User: How can a small binder cover a helical surface where oily side chains, which favor burial, lie among charged ones, which favor water? My target is a bacterial DUF507 domain-containing protein, and the minibinder has 81 residues.

Target: MISDDKASHLAHLALGALKKSPSCRFTEDDGKVLREIKRVVAAELLLESEIDKKVRAKLGSYSRQIVEGSPEWDVMYRKTAEEEQKKRAKP

Starting binder: SPSRRSRAAARFNGRRMANLLERLRRALSRVGIPFKVLKEALLPAAEELLEEIEEEGDEDDEDDEAFLEGLIEAARRALAQ

A model of the two together, with the target as the first chain:
Amino acid sequence: MISDDKASHLAHLALGALKKSPSCRFTEDDGKVLREIKRVVAAELLLESEIDKKVRAKLGSYSRQIVEGSPEWDVMYRKTAEEEQKKRAKP
Amino acid sequence: SPSRRSRAAARFNGRRMANLLERLRRALSRVGIPFKVLKEALLPAAEELLEEIEEEGDEDDEDDEAFLEGLIEAARRALAQ
């Protein structure tokens, strides 16, 4: 999960690149555009955190322990996270 | 081991990054930014930040790198369409 500091830095770099584009004319000021980028990234980070918690709870519920960082953990984490993501993308 | 973890994170982040791009498309369309322009801006922004993090060499930045690698891949895929 990306840190808040780096997410803010990404938003600033994205705004700068948008301002350089000859095809881009803002209907709102720079500050509003920046806040919209930050808001959307922050919402995604919150979603990532919720999915991570649920995935870890599911993997931790197995009678057989799966060692975090092992190849098996990586496979099971990815598979379980994809399942959680699909549930949330449907609505 | 680190490369395996990075690949897993990148694939996972790729699906989430496609969702993030769609949410950005919707949000920025409301403020007058076409999706094509957003994609063209986001790719170099993510690449620049990733390069800065790699130059720092901080091991604690692995999650930051995985996020940015996923976002770069999603942006490149969107631009190829």

Expert: It has to bury the nonpolar surface without stranding the charges. The starting binder uses helices 2, 3 and 4, plus a loop whose backbone pairs with target T27. All structures and outcomes here come from computation, not laboratory measurement. Each design is compared with the baseline, the best so far, and its changes carry forward only if it ranks higher.

User: What does D63E+D64E do?

Expert: It is predicted to bind better and becomes the baseline. Both acids, in binder helix 4, grow by one carbon. Position 63 goes from resting against target M1 to hydrogen bonding with its backbone. Position 64 keeps its contacts with target I2, S3 and K6 and adds a hydrogen bond to S3. Binder R11 also gains a salt bridge to target E48. Longer reach may help, though neither change is isolated.

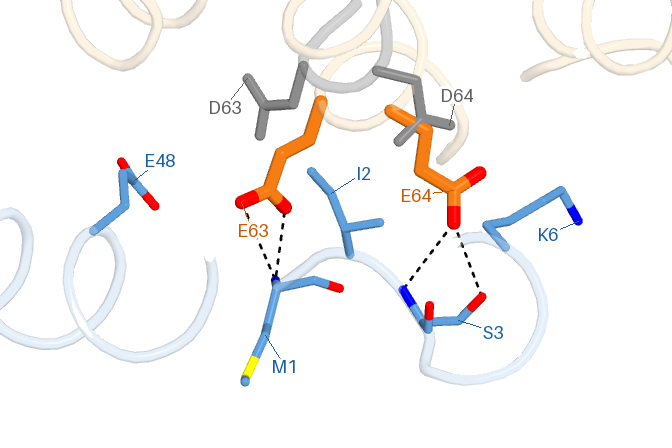
D63E+D64E near target M1, I2, S3 and K6, with old side chains gray, new ones orange and target residues blue. In every panel, a dashed line is a polar contact in that particular model; the text follows the consensus of the predictions, so the two can differ.

User: What about F12I+G32N?

Expert: This design ranks lower. Both changes are in binder loops. F12 lies against target I2 and E48, whereas isoleucine only grazes target R78. Position 32 makes marginal contact before and after. Binder R11 also loses target E48 and D52, so the ring may help seat this region.

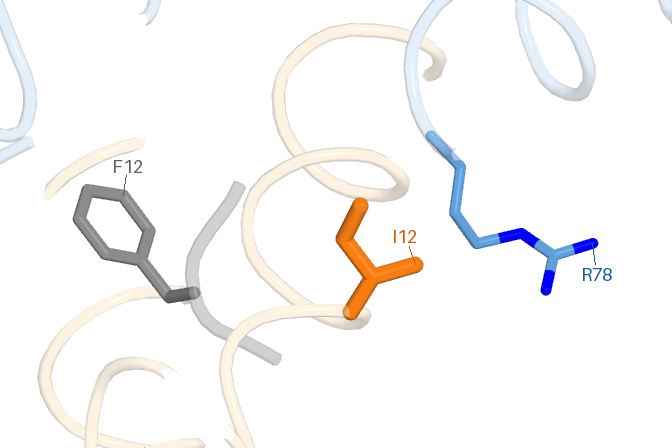
F12I near target R78, with the old binder overlaid on the new pose.

User: And V31F?

Expert: Predicted affinity increases, and F31 joins the baseline. In the binder loop after helix 2, valine touches target E28 and K32. Phenylalanine keeps those, extends to target V33 and E36, and pairs its backbone with that of target T27. The larger ring probably covers more nonpolar surface, including the carbon stems of charged side chains.

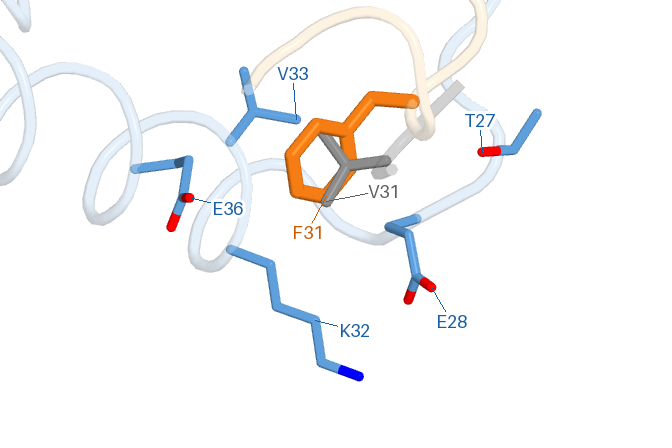
V31F among target T27, E28, K32, V33 and E36.

User: How does E63S+L71W fare?

Expert: It is predicted to bind more weakly. In binder helix 4, serine preserves the hydrogen bond to target M1, and tryptophan turns a glancing contact with target L10 into packing against L10 and V41. However, binder R11 loses target E48 and D52, which may outweigh the local gain.

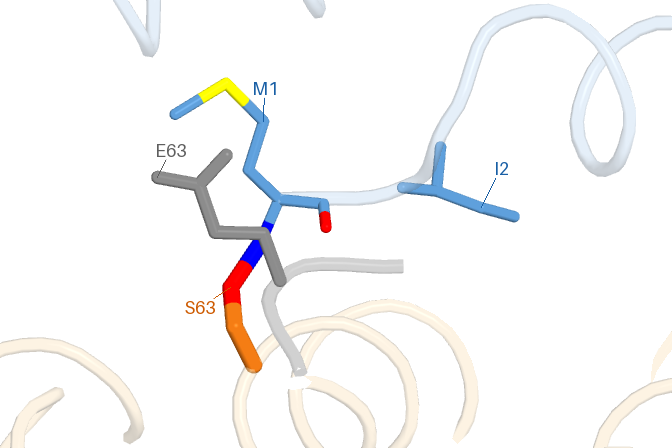
E63S beside target M1 and I2.

User: What happens with L20A?

Expert: The change is expected to hurt. This position in binder helix 2 touches target E44 with either side chain, but binder F67 shifts from target I2 and L10 to V41. Leucine's size and shape may therefore support packing beyond its own contact.

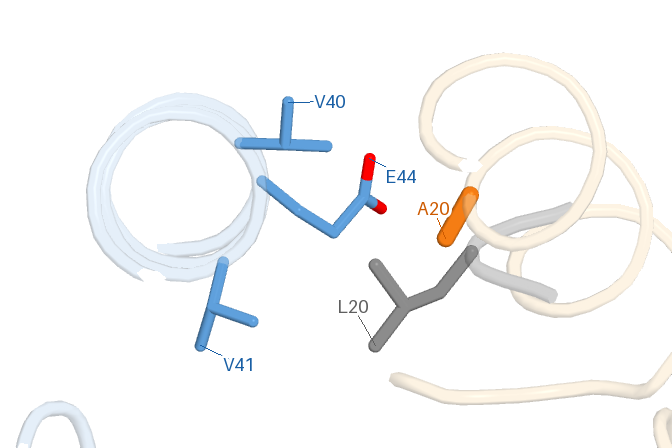
L20A near target V40, V41 and E44.

User: And R30V+E63F?

Expert: Predicted affinity decreases. Binder loop position 30 keeps its backbone hydrogen bond to target T27. Position 63 trades its hydrogen bond to target M1 for packing against target M1, I2 and E48. Elsewhere, binder R15 loses its salt bridge to target E82, and binder A27 and L28 leave target E36. The new packing apparently does not repay those losses.

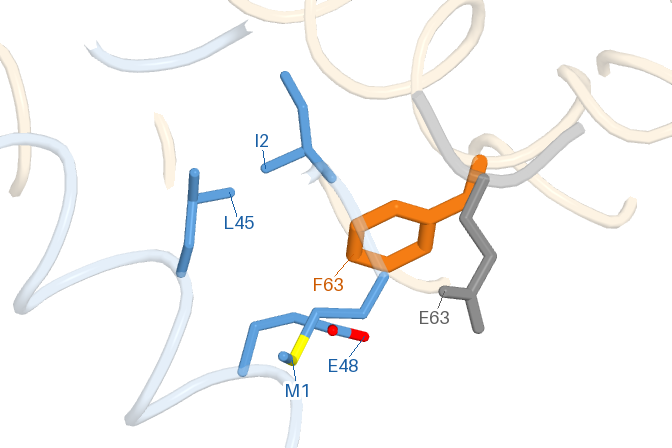
E63F with target M1, I2, L45 and E48.

User: What does L28H+I53W do?

Expert: It is predicted to bind far worse. In the baseline, L28 in binder helix 2 meets target E36 and I37, and I53 in helix 3 meets target K6. The new design cannot be placed reliably, so its contacts are unknown. A polar histidine against nonpolar surface, a bulky tryptophan, or both could be responsible.

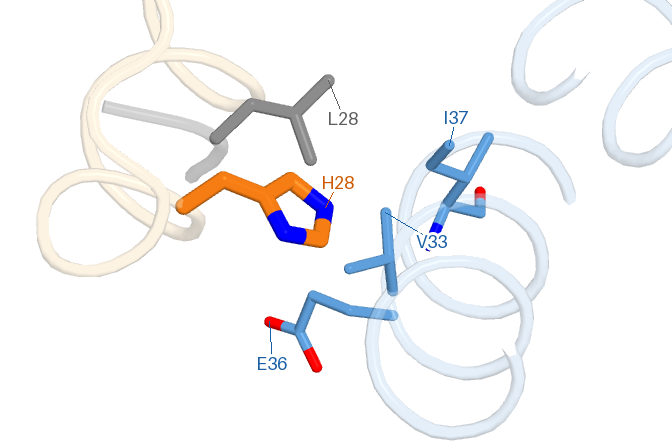
L28H near target V33, E36 and I37.

User: How about F67L?

Expert: This design ranks far lower. From binder helix 4, phenylalanine spans target I2, L10 and L45, while leucine reaches only I2. Binder R11 also loses target E48 and D52. Since both side chains are hydrophobic, this patch seems to need the ring's breadth as well.

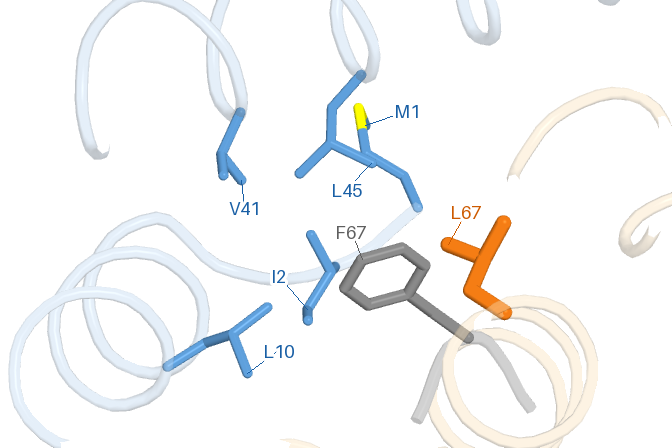
F67L among target M1, I2, L10, V41 and L45.

User: What comes of F12P+L68S?

Expert: The pair is predicted to bind worse. Binder position 12 gives up target I2 and E48, and position 68, in helix 4, gives up target L10. Neither replacement makes a lasting contact. Proline restricts the loop and serine is small and polar, so either could undermine the packing.

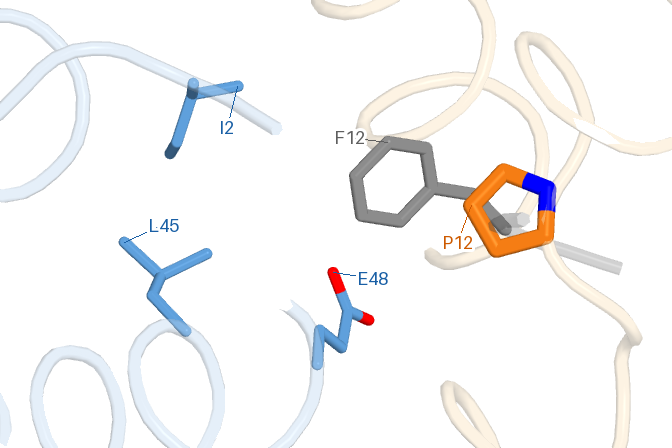
F12P near target I2, L45 and E48.

User: And P44E+L49N?

Expert: This design is predicted to bind more tightly, and both changes enter the baseline. In binder helix 3, proline has no consistent partner, whereas glutamate lies against target A17 and forms a salt bridge with target K20. Position 49 moves from target K6, H9 and L10 to L13, and binder D61 gains a salt bridge to target K6. Charge pairing and removing a helix proline are plausible benefits, but the credit cannot be divided.

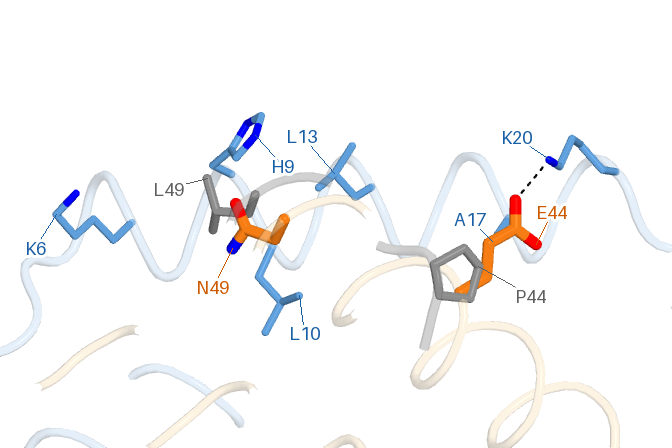
P44E+L49N with target K6, H9, L10, L13, A17 and K20.

User: What about L20Q+P34D?

Expert: Predicted affinity decreases sharply. In the baseline, binder L20 touches target E44, and binder loop residue P34 touches target C24. No trustworthy arrangement emerges for the new design, so contacts cannot explain the result. Both replacements are more polar, and losing proline may also loosen the loop.

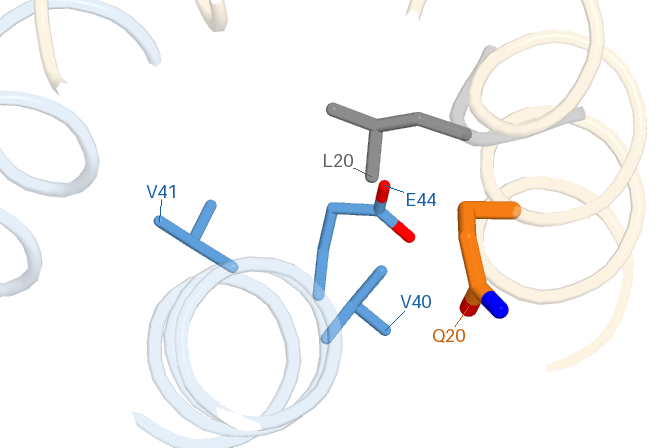
L20Q near target V40, V41 and E44.

User: How does F31E+N49L do?

Expert: It ranks lower. Binder E31 hydrogen bonds to target T27 and E28 but loses the ring's contacts with target K32 and E36, and it puts a negative charge beside target E28. Restoring binder L49 exchanges target L13 for H9 and L10, while binder D61 loses its salt bridge to target K6. Repulsion and lost contacts may both contribute.

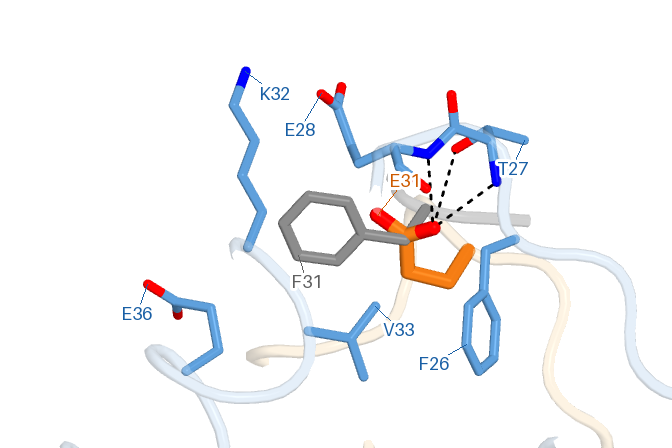
F31E among target T27, E28, K32, V33 and E36.

User: And V37W+E63Y?

Expert: These changes are expected to hurt. In binder helix 3, tryptophan keeps valine's contact with target C24 and adds S23. Tyrosine at 63 loses the hydrogen bond to target M1 and only brushes target I2 and R56. Binder I33 also loses target C24, and binder D61 loses target K6, suggesting that the added bulk disturbs its neighbors.

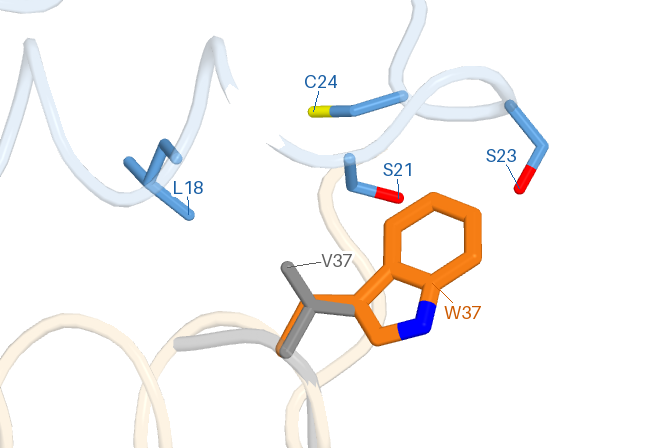
V37W near target L18, S21, S23 and C24.

User: What does R11H+N19H do?

Expert: It is predicted to bind more weakly. R11, in binder helix 1, forms salt bridges with target E48 and D52 and lies against Y77. Histidine, shorter and mostly neutral, touches target R78 instead. In binder helix 2, previously unengaged position 19 gains a hydrogen bond to target E44, probably too little to replace the lost charge pairing.

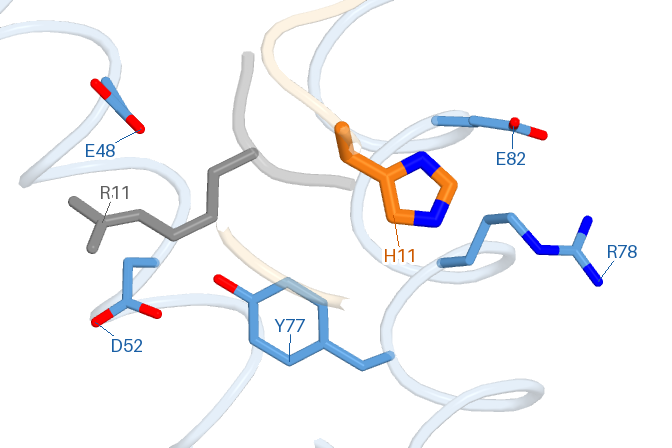
R11H with target E48, D52, Y77 and R78.

User: What happens with L20I+L68V?

Expert: The design is predicted to bind much worse. Binder position 20 still touches target E44, but valine at 68 loses leucine's contact with target L10. The contacts hardly explain so large a drop. Both replacements branch next to the backbone, which generally suits helices less well and may disturb the binder's own packing.

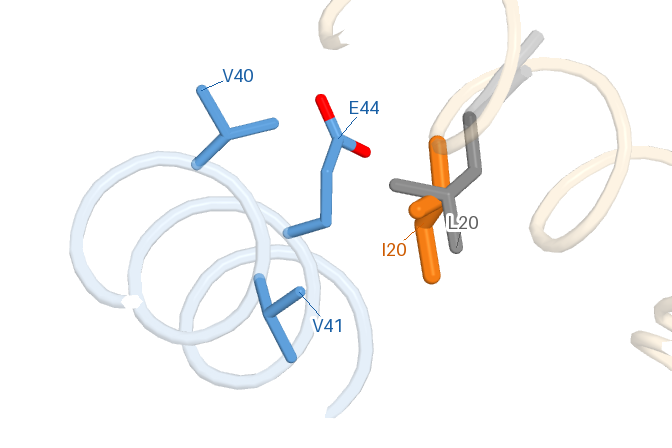
L20I near target V40, V41 and E44.

User: And R11N+F31V?

Expert: It ranks much lower. Asparagine at binder position 11 loses target E48, D52 and Y77 and merely skims R78. Valine at 31 keeps target E28 and K32 but loses V33, E36 and the backbone pairing with T27. Weakening two separate anchors together may explain the size of the effect.

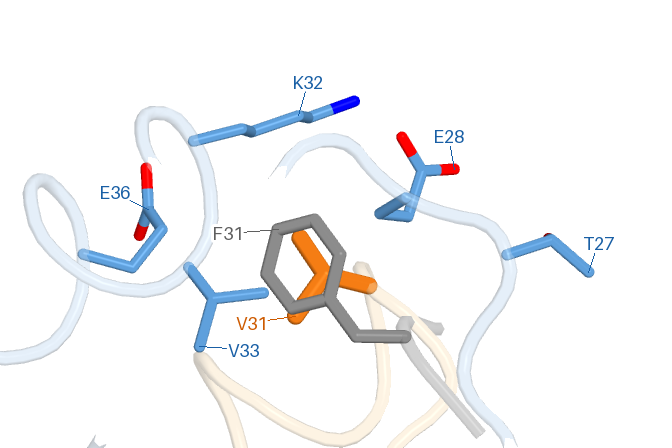
F31V among target T27, E28, K32, V33 and E36.

User: Which design is best overall?

Expert: The one carrying V31F+P44E+L49N+D63E+D64E. It is predicted to bind far better than the start, with a confidently modelled interface.

Final binder: SPSRRSRAAARFNGRRMANLLERLRRALSRFGIPFKVLKEALLEAAEENLEEIEEEGDEDDEEEEAFLEGLIEAARRALAQ

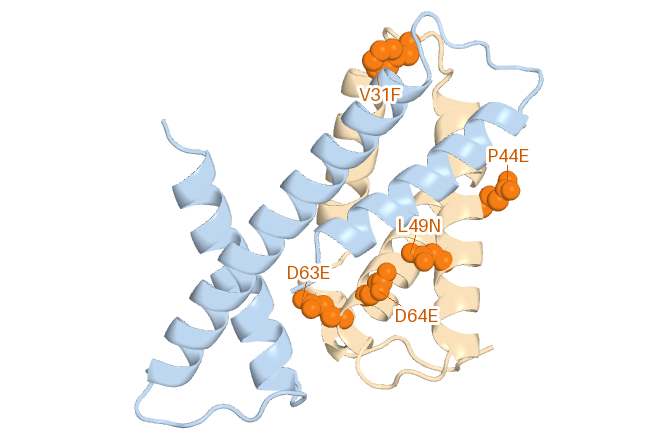
The whole final complex, with the target pale blue, the binder pale orange and side chains that differ from the start as orange spheres.

User: What does this target want from a binder?

Expert: The predictions favor phenylalanine at binder positions 31 and 67, the first covering target E28, K32, V33 and E36, the second spanning target I2, L10 and L45. They also favor leucine at binder position 20. Single changes support all three.

Paired changes give less certain support to binder F12, L28 and L68 for packing, and to a long positive side chain at 11 facing target E48 and D52. The favored design also has binder E44 opposite target K20, binder N49 against target L13, and glutamates at 63 and 64 beside target M1 and K6.

The predictions argue against shrinking the aromatic anchors, placing an acid beside target E28, or replacing the leucines at binder positions 20, 28 and 68. Designs with added bulk at 37, 53, 63 or 71 also rank lower, always alongside another change, so weigh each new contact against those that disappear elsewhere.